# Substitutions in a minibinder against a Spirochaetales STAS protein

The target was the sulfate transporter/antisigma-factor antagonist STAS from Spirochaetales.

Target sequence: MTKQQQTSINDLTINLEWKGSLSIEHARGLHQDLLEAFTKHQTIYLDLSNVTDMDSSIIQLICAAIKEAPTQKKAFHLTGTLQTLLQTKLKRYGFIMKETSIAEELEKQWSMQNQGSL

Starting minibinder: SKEDESLLKLVRQLKEEAIDNDFPEIAEKLSKAEKLIFKIDEENRPRIYRAINRILMEVVNSGFYLFFFGFLR

Co-folded model of the target and the binder:
């Protein structure tokens, strides 16, 4: 049973809302949600506002989506405001270098990691 | 830690798939990541995680990660 929500804004755009504590046991289902979104839409937003936790498997899944979007000539963006506990974990484990509550800034940091920076 | 165990599980699952599908270069990268996990302690955890994440990014960039998770199937 999926914990995730999605709202199609129009034929070309979908908003995915992830929530809760996400880990490797969720990765296959979340990956299938992303694959479907990429198949059906040109612009995908992933709202992280209700995510309380994520591990390396979920972070790498998001990074893969960031990398894949331009390959398919599509747009994929993180949206929302990160919960404080998630920010604390991401910094503690070195997944972010700068503190940020804005998912767009998280996306920027992880996009630079995809290019071998940071 | 439970995070370290989750990372080890991911790396091992990816390595098994790489071996099973005859991707030896990928399997070697994942073996290096696995060895790094065994070096983790409280002081070096962020540095080690960044090194492992860099290796995982190389796997993503090679197309194997997308193959494994079905983006290319």

Nothing here was measured: all structures and effects on binding are computational predictions.

## Step 1: Glu3Tyr and Leu56Gln

The sequence containing Glu3Tyr and Leu56Gln was predicted to bind about as tightly as the starting design, which remained the running best. On the binder's first helix, Tyr3 gave up the salt bridge to target Lys89 but hydrogen-bonded to target Asp53, perhaps an even trade. On the third helix, Gln56 rested against target Gln60 as leucine had.

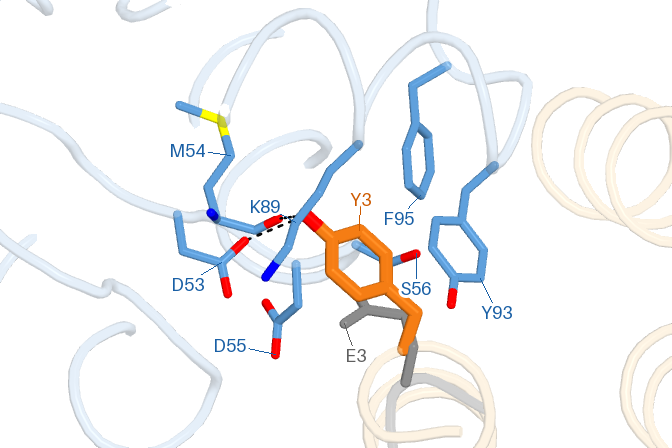
Glu3Tyr near target Asp53, Lys89 and Tyr93, with the old side chain gray, the new one orange and target residues blue. Each close-up shows one of several predicted models, with close polar atoms joined by dashes; only those that persist from model to model count as bonds in the text.

## Step 2: Leu10Met and Met57Asn

Carrying Leu10Met and Met57Asn, the modelled complex appeared less stable than the running best, and both were dropped. Leu10 had lain against target Ser56 and Ser57, and Met57 against target Cys63 and Asn114. The variant had no reliable pose, so lost nonpolar packing at 57 is only a possible cause.

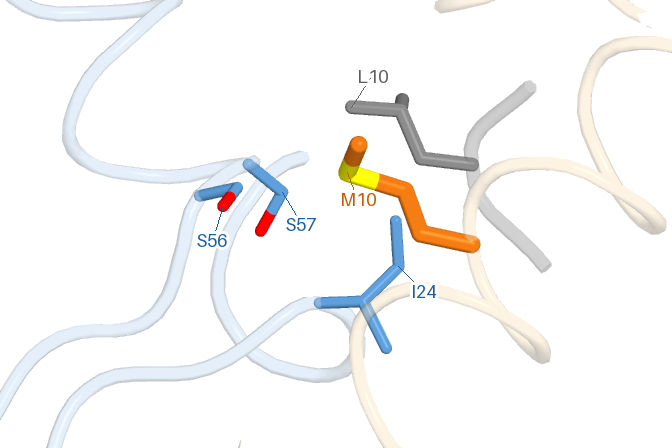
Leu10Met beside target Ile24, Ser56 and Ser57.

## Step 3: Arg54Lys and Gly70Ser

The prediction for Arg54Lys with Gly70Ser was essentially no change, and neither was kept. Arg54 had only grazed target Leu118, and lysine made no lasting contact. Ser70, in the binder's C-terminal loop, just brushed target His31 and Leu35. Both positions seemed peripheral.

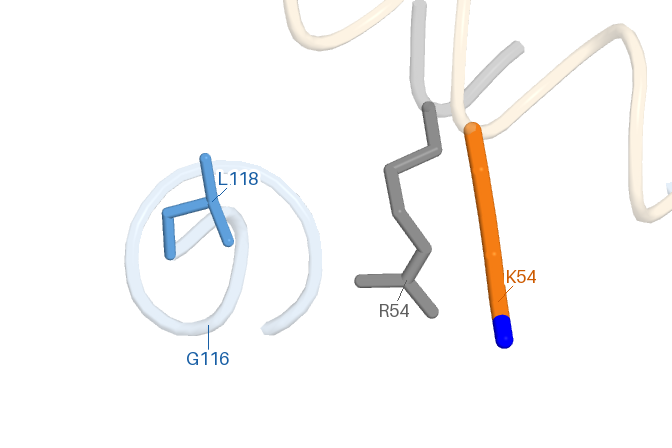
Arg54Lys near target Gly116 and Leu118.

## Step 4: Glu3Ala and Asn53Gln

With Glu3Ala and Asn53Gln, predicted binding held steady, and the running best stood. Ala3 retained only the packing on target Tyr93, again suggesting that the salt bridge was dispensable. Gln53, on the third helix, left target Phe95 but preserved an amide and its hydrogen bond to target Gln60.

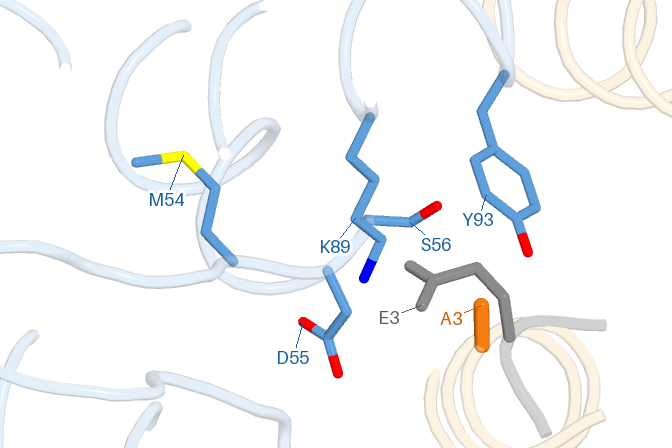
Glu3Ala near target Asp55, Lys89 and Tyr93.

## Step 5: Ser6His and Leu56Ile

The sequence containing Ser6His and Leu56Ile was predicted to bind more tightly and became the running best. Ser6 had hydrogen-bonded to target Asp55, whereas His6 leaned on target Ile24. Ile56 still met target Gln60. The binder shifted, gaining hydrogen bonds from its Arg50 to the backbone of target Arg92 and from its Asn53 to target Ser56. The benefit may have come from this reseating, which cannot be assigned to either substitution alone.

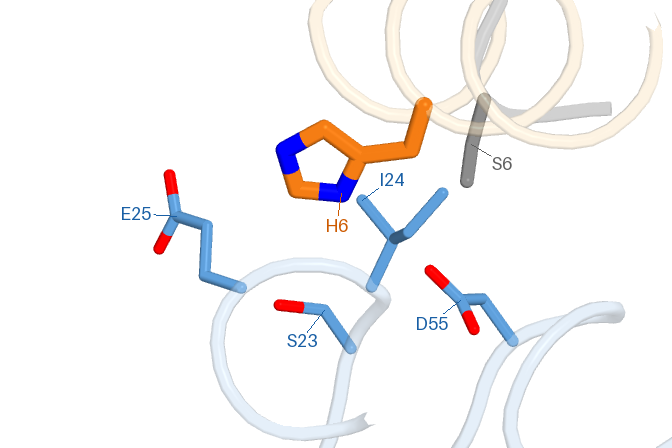
Ser6His among target Ser23, Ile24, Glu25 and Asp55.

## Step 6: Asn53Tyr and Phe68Ile

Carrying Asn53Tyr and Phe68Ile, the modelled complex appeared far less stable, and the pair was discarded. Asn53 had hydrogen-bonded to target Ser56 and the Tyr93 backbone while touching Phe95; the binder's Phe68 had no steady partner. No dependable pose emerged, but a bulky ring plausibly fitted poorly where a small amide had served.

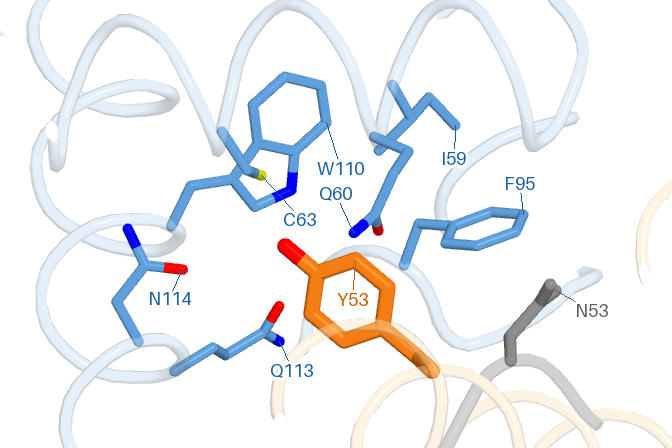
Asn53Tyr with target Gln60, Cys63, Phe95 and Trp110.

## Step 7: His6Phe and Asn53Thr

The prediction for His6Phe with Asn53Thr was a large loss, so neither was kept. The variant could not be placed with confidence. Phenylalanine removed the polar nitrogens from the ring beside target Ile24, and threonine may have been too short to reach the asparagine's partners. Either could have been responsible.

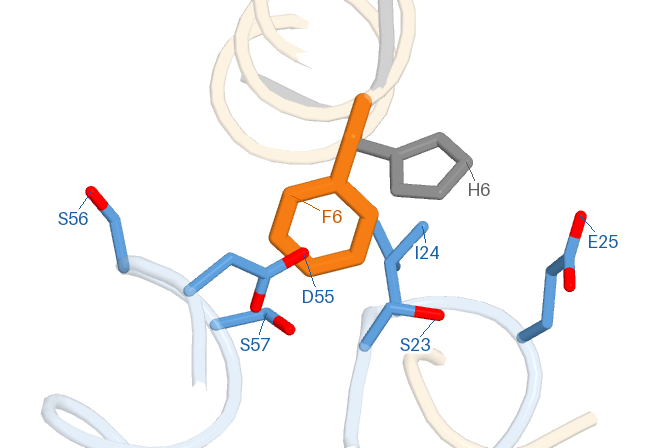
His6Phe, with the variant laid onto the earlier design's pose, near target Ser23, Ile24 and Glu25.

## Step 8: Gln13Leu and Tyr49His

With Gln13Leu and Tyr49His, predicted binding improved greatly, giving a new running best. Leu13, like the glutamine, only skimmed target Ile24, and His49 sat against target Tyr93 as tyrosine had. Elsewhere, the binder's Glu3 gained a hydrogen bond to Tyr93 and its Arg50 settled against target Arg92. These modest changes do not readily explain so large an effect.

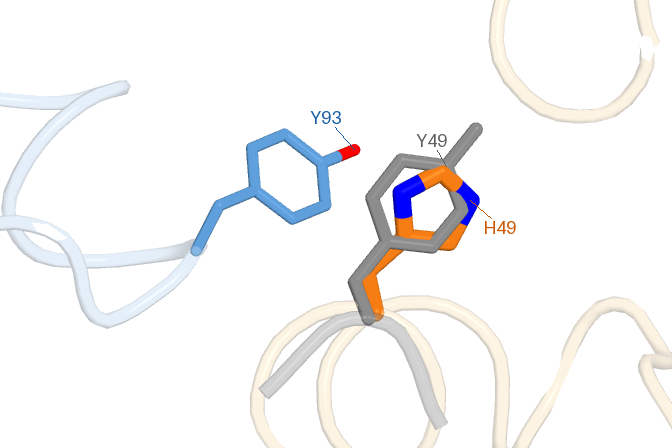
Tyr49His against target Tyr93.

## Step 9: Leu7Gln and His49Met

The sequence containing Leu7Gln and His49Met was predicted to bind far more loosely and was set aside, with no trustworthy pose. Methionine removed the ring that had faced target Tyr93. Leu7 had scarcely reached target Ser56, but a polar replacement might have disturbed the binder's own helix packing.

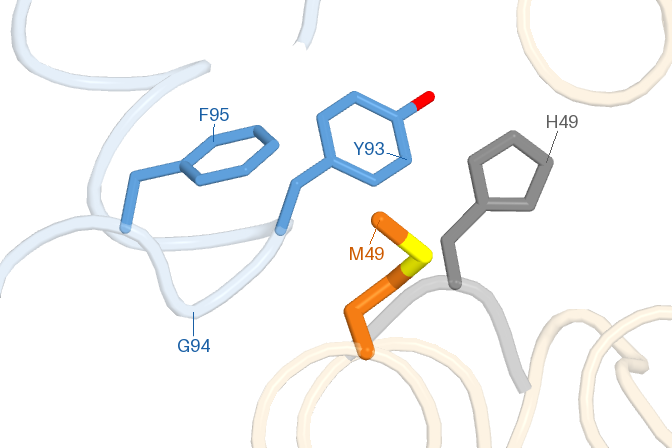
His49Met near target Tyr93, Gly94 and Phe95.

## Step 10: Ile56His and Phe69Leu

Carrying Ile56His and Phe69Leu, the modelled complex appeared far less stable, and the running best stood. His56, like isoleucine, made only glancing contact. Leu69 gained a backbone hydrogen bond to target His31, but the binder's Phe67 came off that histidine and its Leu66 lost a backbone hydrogen bond to target Gln60. The loop seemed to have been unsettled.

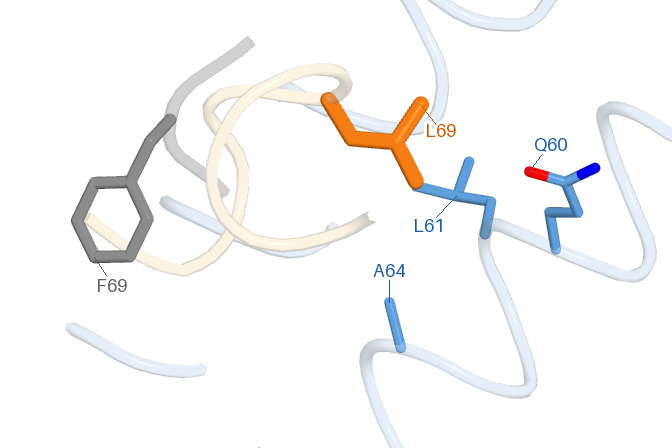
Phe69Leu, with the old binder laid onto the new pose, near target Gln60, Leu61 and Ala64.

## Step 11: Leu10Ala and Asn61Phe

The prediction for Leu10Ala with Asn61Phe was a large loss, and both were dropped. Alanine all but withdrew from target Ser56 and Ser57. Phe61 kept the backbone hydrogen bond to target Lys67 and added packing on target Cys63, Gln113 and Asn114. Those additions apparently could not offset the vacancy at 10, or carried a cost of their own.

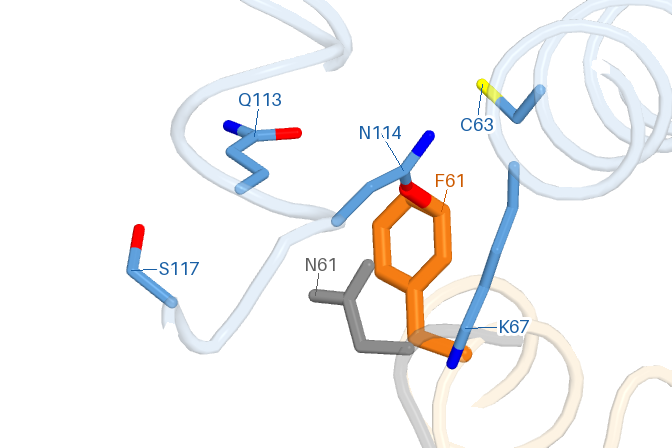
Asn61Phe among target Cys63, Lys67, Gln113 and Asn114.

## Step 12: Phe67Gly and Phe68Ser

With Phe67Gly and Phe68Ser, predicted binding weakened, and neither was retained. Phe67 had covered target Ala27, His31 and Leu61, whereas glycine offered only a backbone hydrogen bond to His31. Position 68 was marginal before and after, making the lost ring at 67 the likelier cause.

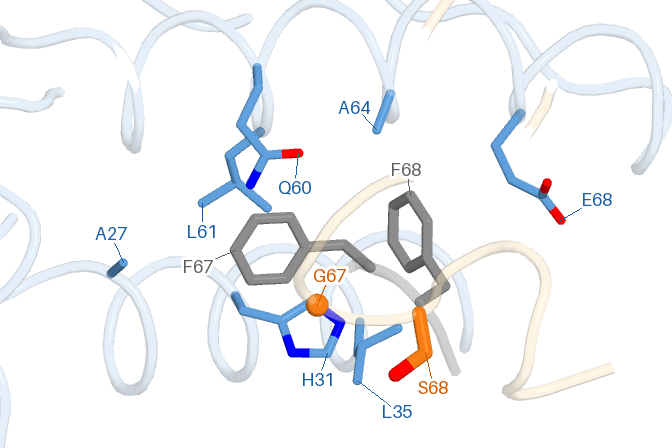
Phe67Gly and Phe68Ser near target Ala27, His31, Leu35 and Leu61.

## Step 13: Leu10His and Leu72Phe

The sequence containing Leu10His and Leu72Phe was predicted to bind more tightly and became the running best. His10 kept leucine's packing on the target serines, extended it to Ile24 and Gln60, and hydrogen-bonded to Ser56, Gln60 and the Ser57 backbone. An imidazole seems well matched to this largely polar patch. Phe72 may also have helped, reaching target His31 where leucine had found no steady partner.

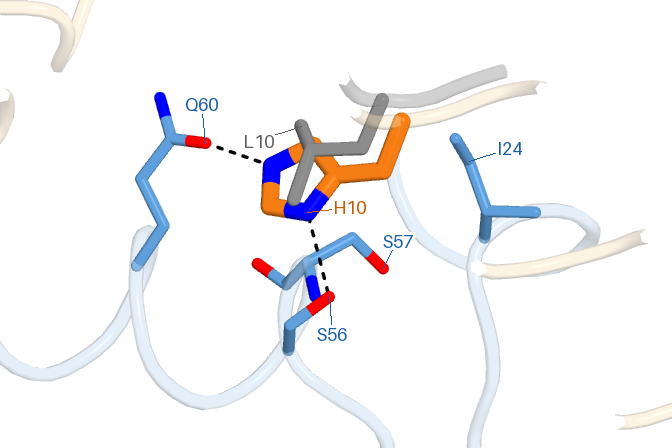
Leu10His among target Ile24, Ser56, Ser57 and Gln60.

## Step 14: His6Leu and His49Ile

Carrying His6Leu and His49Ile, the modelled complex appeared far less stable, and both were rejected. Position 6 moved from target Ser23 and Ile24 to Glu25, an acidic neighbor poorly suited to leucine. Ile49 still touched target Tyr93, but without a ring. The binder shifted, and its Phe67 and Phe72 lost their packing on target Ala64 and His31, respectively.

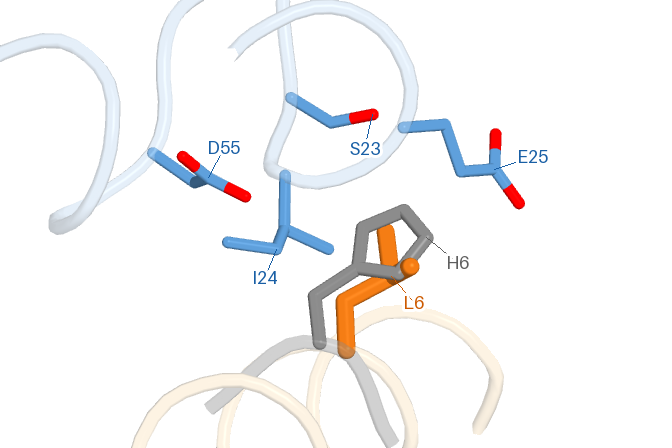
His6Leu near target Ser23, Ile24 and Glu25.

## Step 15: His10Trp and Phe69Val

The prediction for His10Trp with Phe69Val was a loss, leaving the running best in place. Tryptophan covered the same target residues and still hydrogen-bonded to Ser56, but not to Gln60 or the Ser57 backbone. Position 69 had little contact in either form. Polar fit at 10 probably mattered more than ring size.

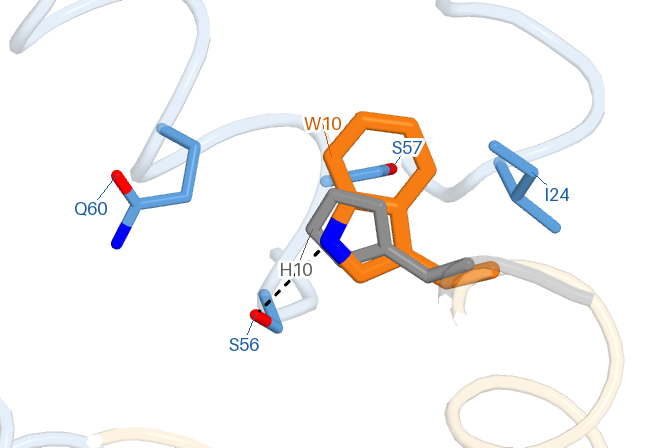
His10Trp among target Ile24, Ser56, Ser57 and Gln60.

## Step 16: Phe23Lys and Pro46Glu

With Phe23Lys and Pro46Glu, predicted binding improved, and this became the running best. Position 23, in a binder loop, had no steady target contact either way. Pro46, early in the third helix, had simply rested on target Arg92; glutamate kept that contact and added a salt bridge, a plausible source of the gain. The binder also shifted, restoring its Met57 to target Cys63 and its Leu66 backbone bond to target Gln60, while its His10 lost the bond to that glutamine.

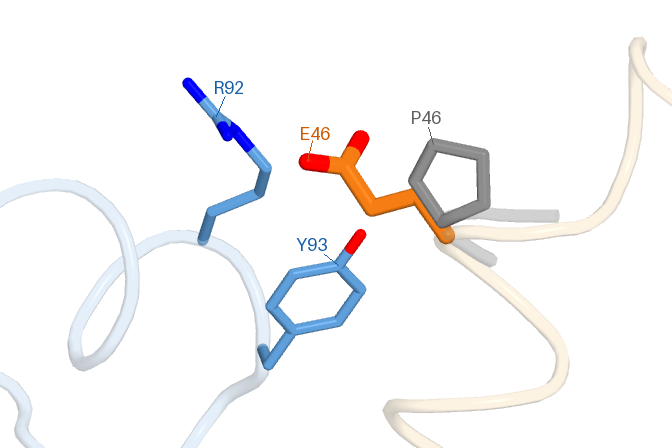
Pro46Glu beside target Arg92 and Tyr93.

## Step 17: Asn53Asp and Leu66Phe

The sequence containing Asn53Asp and Leu66Phe was predicted to bind far more loosely and was dropped, with no credible pose. Asn53 had hydrogen-bonded to the backbone of target Tyr93, and aspartate cannot donate to a carbonyl as an amide can. Leu66 had bonded to target Gln60 through its backbone, which a bulkier side chain might have displaced.

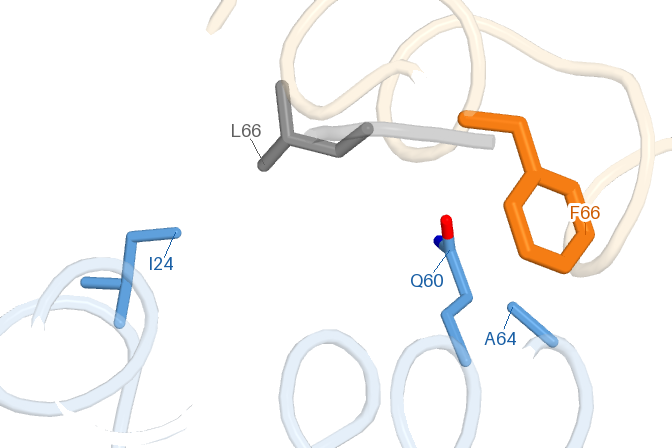
Leu66Phe near target Ile24, Gln60 and Ala64.

## Step 18: Phe67Gly and Phe69Tyr

Carrying Phe67Gly and Phe69Tyr, the modelled complex appeared less stable, and neither was kept. Glycine surrendered the contacts with target Ala27, Arg28 and His31. Phe69 had by now settled on target His31, Leu61 and Ala64, but tyrosine only brushed His31. Its hydroxyl may have suited this mostly nonpolar surface poorly.

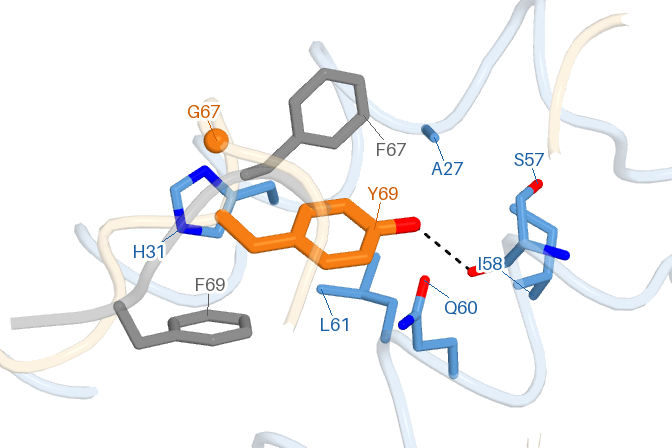
Phe69Tyr and Phe67Gly, with the old binder laid onto the new pose, near target Ala27, His31 and Leu61.

## The final design

The best design overall came from step 16. It carried Ser6His, Leu10His, Gln13Leu, Phe23Lys, Pro46Glu, Tyr49His, Leu56Ile and Leu72Phe, and was predicted to bind far better than the start, with a confidently modelled interface.

Final sequence: SKEDEHLLKHVRLLKEEAIDNDKPEIAEKLSKAEKLIFKIDEENRERIHRAINRIIMEVVNSGFYLFFFGFFR

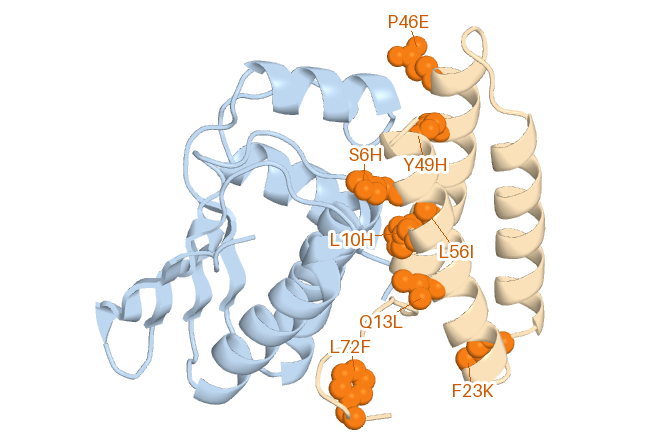
The final complex, with the target pale blue, the binder pale orange and side chains that differ from the start as orange spheres.

## What this target wants from a binder

Since substitutions came in pairs, single-position preferences remain inferences. On the binder's first helix, the predictions favor histidine at 6, against target Ser23 and Ile24, and at 10, hydrogen-bonding to target Ser56 and Ser57. Leucine at 13 adds packing on target Ile24.

On the third helix, they favor glutamate at 46 and arginine at 50 against target Arg92, a ring at 49 on target Tyr93, preferably histidine, and a neutral amide at 53 near target Phe95. Methionine at 57 suits target Cys63 and Phe95. In the C-terminal loop, they favor phenylalanines at 67 and 69 around target His31, with the backbone of 66 free to reach target Gln60.

The predictions argue against phenylalanine or leucine at 6, alanine, methionine or tryptophan at 10, aliphatic side chains at 49, tyrosine, threonine or aspartate at 53, histidine at 56, and glycine at 67. Binder positions 3, 54 and 70 appeared tolerant of the changes tried.